Biochemist: The target is a DUF7674 domain-containing protein from Bacteroidota: MNTHQAAADITATLPELTHEVSRSINLQNPFALIRILTRYTQKMVQQHNTAMAEKCMTLIGRIYTKGDLMIKHAVEDVFVFSMDRITISCTLSERNHLVKNIPAPLYRVYLKQVYKSGM

The starting design is a 75-residue minibinder: SELIDLLLELDDAVRAVHGDVRRKKRVFRRYVRKLRRLARRNPNIKMQVYQIGPNRYKLQFIEDGRPIIFKIALD

This is the structural model for those sequences.
């Protein structure tokens, strides 16, 4: 899955992001593309839209699993980097619910980042 | 909580800045001062600031024994 294919998956799953994703800079830059999804996920979590936040978590997990090397790096560097910030306003129950939707390989990346930073 | 509210304000304020890292750094430093003031007047809050890369920071708190982590990229 290259950046164009990842963008297609995002717009098919979250059609409300179609306009922003379709801009040419986002189709050529996997980091810019993953920033769009990360910001939308954060917005849904902040609004306590649990159903949409879970959908976003499932989508990012699929993109990570199927993504090429650059997509995987973008997910790690942008989304996983932001995970604590995304969930900062969650209750423990909300956070546990969202984390359950993250595939094990991606959650291991999160734990590695936390452990490496002394947390 | 007041801590979480300030961290959300920081995130929004940095995101609202268009353009260069310098402007985002000024906003970031302003909120770090606000957060230090909050920690100073609340003995139950401990705060540390780490630079974890070029234009990347980790704010680490312990509030009533609970760890809170906030990572932000300004680039």
């Amino acid at each position: 899955m290259n950046t164009h294919q990842a963008a297609a998956d995002i717009t098919a799953t979250l059609p409300e992001l179609t306009h922003e994703v379709s801009r040419s800079i986002n189709l050529q830059n996997p980091f810019a593309l993953i920033r769009i999804l990360t910001r939308y996920t954060q917005k849904m979590v902040q609004q306590h839209n649990t159903a949409m936040a879970e959908k976003c978590m499932t989508l990012i997990g699929r993109i990570y699993t199927k993504g090429d090397l650059m997509i995987k790096h973008a997910v790690e560097d942008v989304f996983v980097f932001s995970m604590d910030r995304i969930t900062i306003s969650c209750t423990l129950s909300e956070r546990n619910h969202l984390v359950k939707n993250i595939p094990a390989p991606l959650y291991r990346v999160y734990l590695k980042q936390v452990y490496k930073s002394g947390m | 909580s007041e801590l979480i509210d300030l961290l959300l304000e920081l995130d929004d304020a940095v995101r609202a800045v268009h353009g260069d890292v310098r402007r985002k750094k000024r906003v970031f430093r302003r909120y770090v001062r606000k957060l230090r003031r909050l920690a100073r007047r609340n003995p139950n809050i401990k705060m540390q600031v780490y630079q974890i890369g070029p234009n990347r920071y980790k704010l680490q708190f312990i509030e009533d024994g609970r760890p809170i982590i906030f990572k932000i990229a300004l680039d």

How does it sit?

Structural biologist: Nothing here has been made or assayed, so structures and binding effects alike are predictions. The binder presents its first helix and a sheet. Its I4, L7, L8, I68 and F70 gather around I88 in a target loop, while its I52, R56, K71 and A73 lie against target F81. Binder D11 pairs with target R85, and binder R15 rests against target R39.

Biochemist: What does I4M do? That first-helix isoleucine touches target I88.

Structural biologist: The mutant ranks far worse than the starting design, with no reliable placement on the target. This spot may need isoleucine's compact, branched shape.

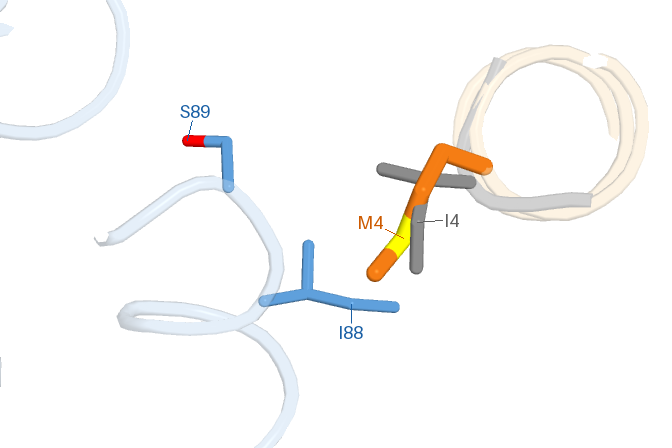
I4M near target I88 and S89, with the old side chain gray, the new one orange and target residues blue. Only one of the repeated predictions is pictured each time, with dashes for its possible hydrogen bonds; the description keeps to bonds found in a majority of the models.

Biochemist: And F70Y, where the third strand meets target R85 and I88?

Structural biologist: It is a poorer predicted binder. Tyrosine keeps both contacts, so the cost may lie in burying its polar hydroxyl.

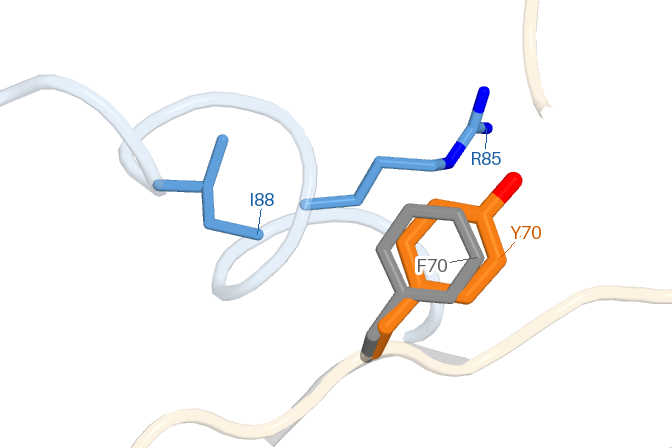
F70Y with target R85 and I88.

Biochemist: H18Y alters a binder loop residue with no consistent target contact.

Structural biologist: Predicted affinity is essentially unchanged. Tyrosine finds no lasting partner either, and the starting design remains the incumbent.

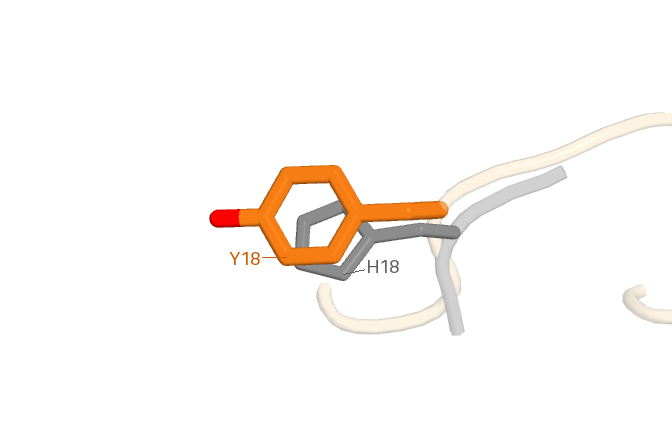
H18Y, with no target residue near enough to draw.

Biochemist: In the third strand, K71 lies against target F81 and makes a backbone hydrogen bond to target R85. What about K71T?

Structural biologist: That brings a large predicted loss and no dependable pose. Threonine could make the same backbone bond, so perhaps its branched, polar side chain fits badly beside F81.

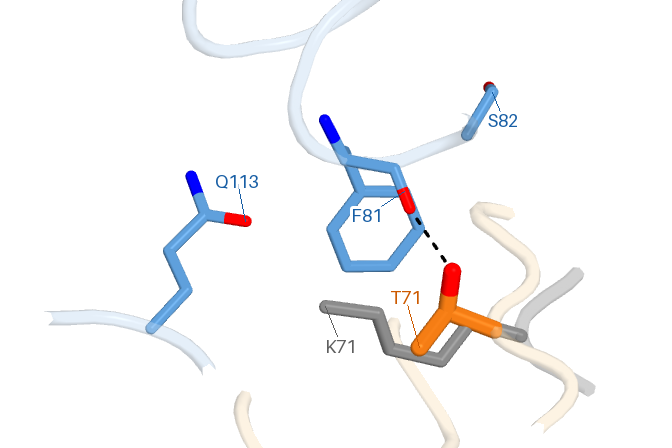
K71T with target F81, S82 and Q113.

Biochemist: Next door, I72 only grazes target F81 and R85. How does I72L fare?

Structural biologist: It ranks about level and is not kept. Leucine grazes the same residues, so the interface probably senses little difference.

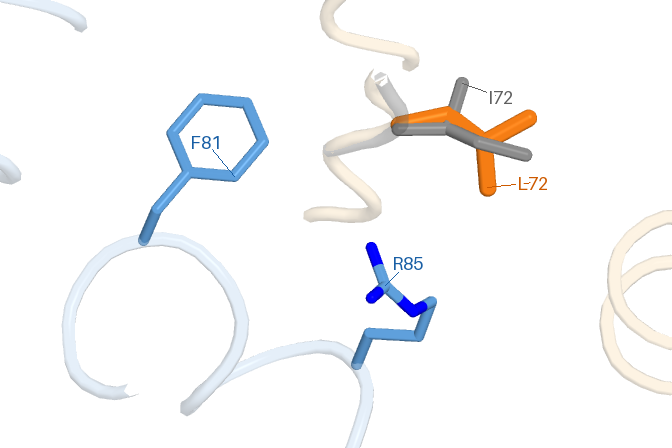
I72L with target F81 and R85.

Biochemist: Y50R changes a first-strand tyrosine that has no regular hold on the target.

Structural biologist: This is a better predicted binder and becomes the incumbent. Arginine hydrogen-bonds to the backbone of target S117, and binder I4 picks up target S89. A long, flexible hydrogen-bond donor plausibly reaches where tyrosine cannot.

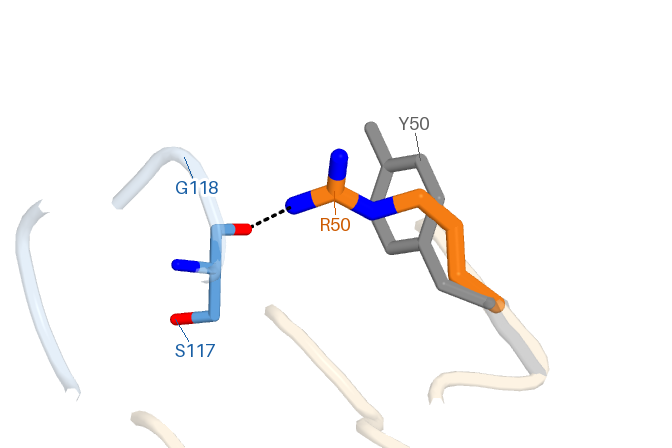
Y50R with target S117 and G118.

Biochemist: What happens with L7E, at a first-helix contact with target I88?

Structural biologist: Predicted affinity decreases sharply, and the docking becomes uncertain. Pressing a charged carboxylate into a hydrophobic cluster is probably costly.

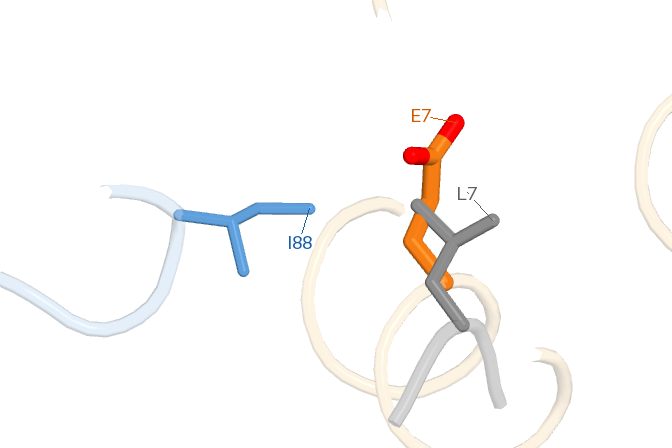
L7E beside target I88.

Biochemist: K71P returns to the lysine touching target F81 and R85.

Structural biologist: It ranks worse than the incumbent. Proline keeps those contacts, backbone bond included, and adds target D84. But binder I4 loses target S89, and binder K58 loses its bond to the target S117 backbone. The rigid ring may shift the binder's seating.

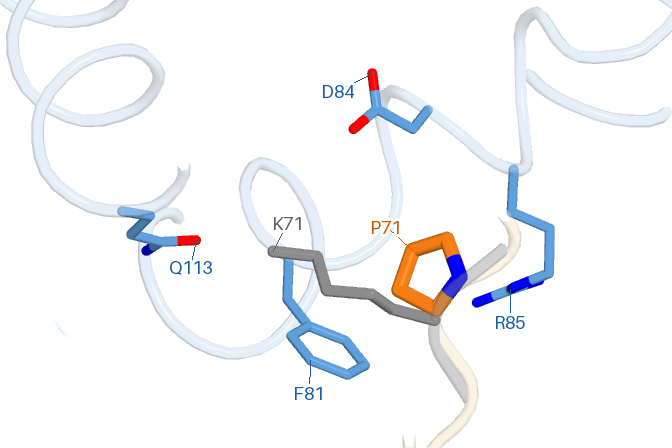
K71P with target F81, D84, R85 and Q113.

Biochemist: In the incumbent, first-helix L8 just brushes target Q46 and I88. What of L8Y?

Structural biologist: There is no clear predicted gain or loss, so leucine stays. Tyrosine packs against both and hydrogen-bonds to target S89, while binder I69 loses target M119. Those changes may offset each other.

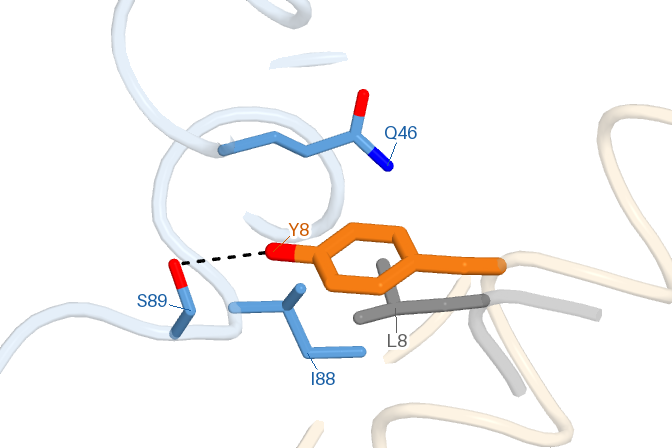
L8Y with target Q46, I88 and S89.

Biochemist: And I68L, at a third-strand contact with target I88?

Structural biologist: The mutant is expected to be a weaker binder. Leucine still meets I88, but binder K58 loses its hydrogen bond to target S117. Isoleucine's branching near the backbone suits strands and may hold this one in place better.

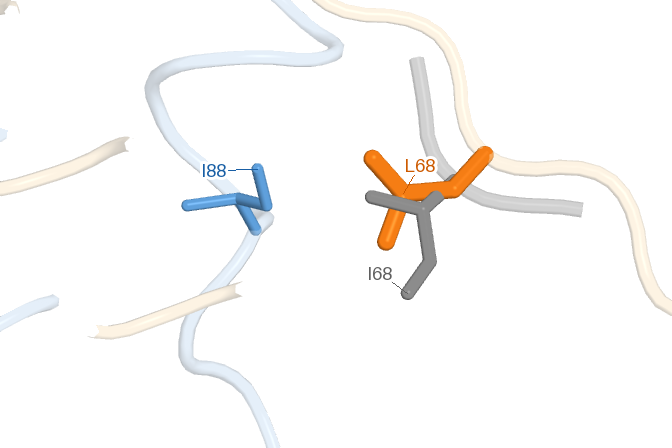
I68L beside target I88.

Biochemist: L8A shortens the leucine that skims target Q46 and I88.

Structural biologist: It ranks much worse, with no trustworthy pose. Such light contacts hardly explain that. Since tyrosine is tolerated, bulk here may support the binder's own packing or shield the cluster around I88.

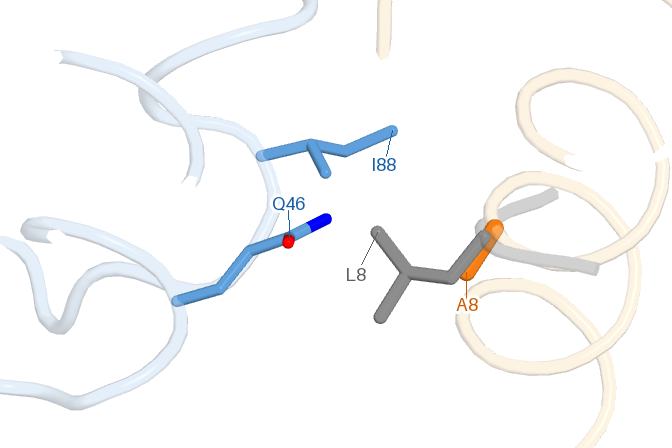
L8A with target Q46 and I88.

Biochemist: Now D11E, I52S and I68V together. D11 bonds to target Q42 and R85, I52 touches target F81, and I68 touches target I88.

Structural biologist: The predicted loss is large, and no convincing complex emerges. The longer acid could misalign its bonds, and serine and valine both remove hydrophobic surface, but no single substitution can be blamed.

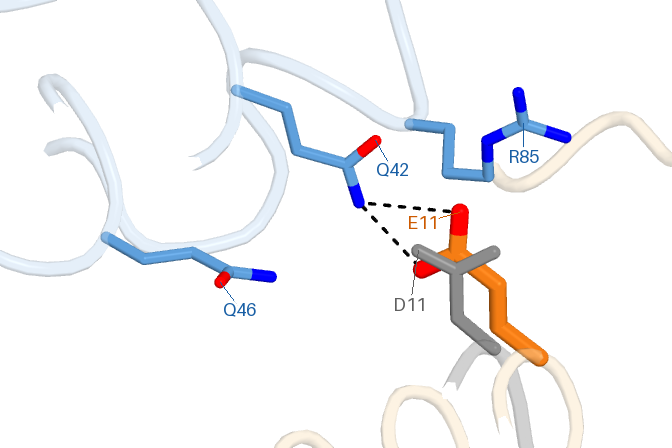
D11E with target Q42, Q46 and R85.

Biochemist: R15D reverses a first-helix charge. In the incumbent, that arginine hydrogen-bonds to target Q42.

Structural biologist: Predicted affinity increases greatly, making this the new incumbent. Aspartate packs against target R39 and forms a salt bridge with it, and binder D11 now pairs with R39 too. Repulsion between arginines has probably given way to attraction.

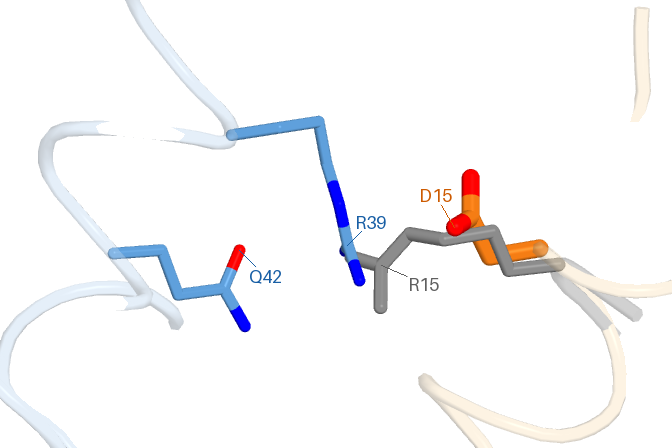
R15D with target R39 and Q42.

Biochemist: What about F70M, replacing the ring against target R85 and I88?

Structural biologist: It ranks better and is carried forward. Methionine keeps both contacts, although binder I4 loses target I88 and binder K71 loses its backbone bond to R85. The contacts don't explain the predicted gain, but a flexible, nonpolar chain may fit more comfortably than either aromatic ring.

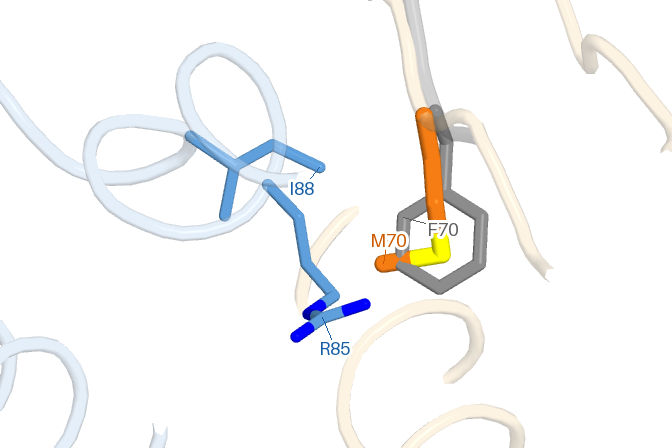
F70M with target R85 and I88.

Biochemist: Take K24A, I52V and K71P together. K24, in the second helix, has no persistent target contact, while I52 and K71 both touch target F81.

Structural biologist: The combination is expected to be a stronger binder and takes over as incumbent. A24 stays clear of the target and V52 keeps F81. P71 contacts target F81, S82, D84 and R85, restoring the backbone bond. Binder I4 regains target I88 as L8 loses it, H18 reaches target R35, and R56 bonds to the target D77 backbone. K71P alone ranks worse in the earlier design, so its effect may depend on its surroundings, or the other substitutions may outweigh it.

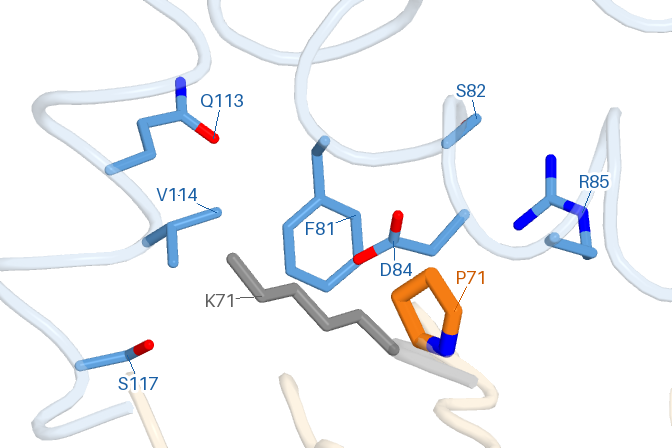
K71P with target residues including F81, S82, D84 and R85.

Biochemist: And R56A? That second-strand arginine bonds to target D77 and lies against target F81.

Structural biologist: The ranking hardly moves, and arginine stays. Alanine loses the bond and scarcely reaches F81, and binder L7 loses target I88. Binder K58 now packs against F81, perhaps compensating.

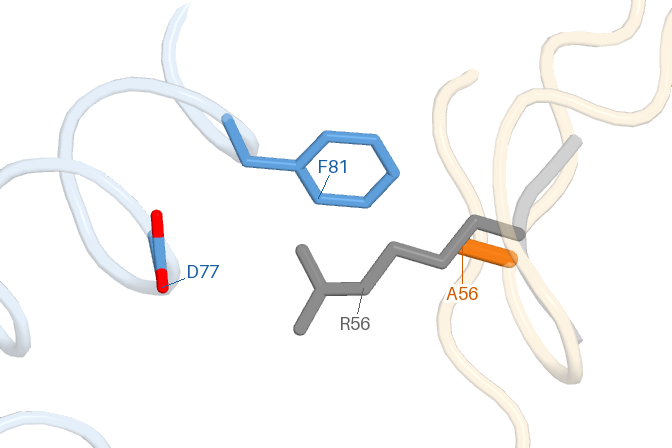
R56A with target D77 and F81.

Biochemist: Which design is best overall?

Structural biologist: The one carrying R15D, K24A, Y50R, I52V, F70M and K71P. It is a far better predicted binder than the start, with a confidently modelled interface. Its sequence is: SELIDLLLELDDAVDAVHGDVRRAKRVFRRYVRKLRRLARRNPNIKMQVRQVGPNRYKLQFIEDGRPIIMPIALD

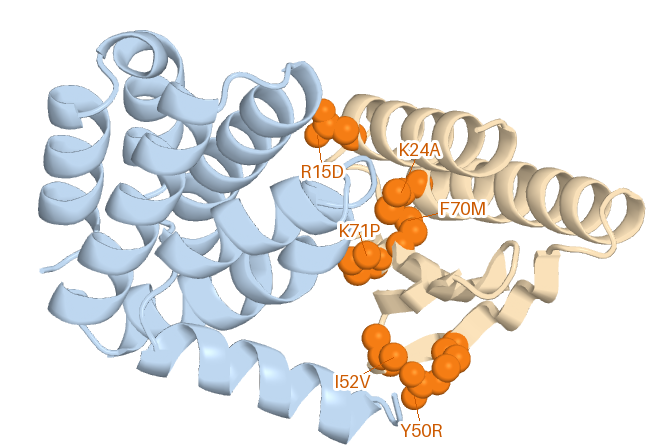
The final complex, with the target pale blue, the binder pale orange and side chains that differ from the start as orange spheres.

Biochemist: So what does this target want from a binder?

Structural biologist: The predictions favor acids facing its arginines: binder D11 pairs with target R39 and R85, and binder D15 with target R35 and R39. Around target I88 they favor well-fitted hydrophobic side chains, namely binder I4, L7, I68 and M70, with something bulky at binder position 8. Target F81 takes nonpolar packing from binder V52 and P71, though those two are supported only in combination. Arginine is favored at binder position 50, even if its bond to target S117 is not evident in the final interface.

On the binder, the predictions argue against arginine at 15, glutamate at 7, alanine at 8, tyrosine at 70 and threonine at 71. Even mild hydrophobic swaps beside target I88, such as I4M and I68L, bring predicted losses, so shape appears to matter there as well as hydrophobicity.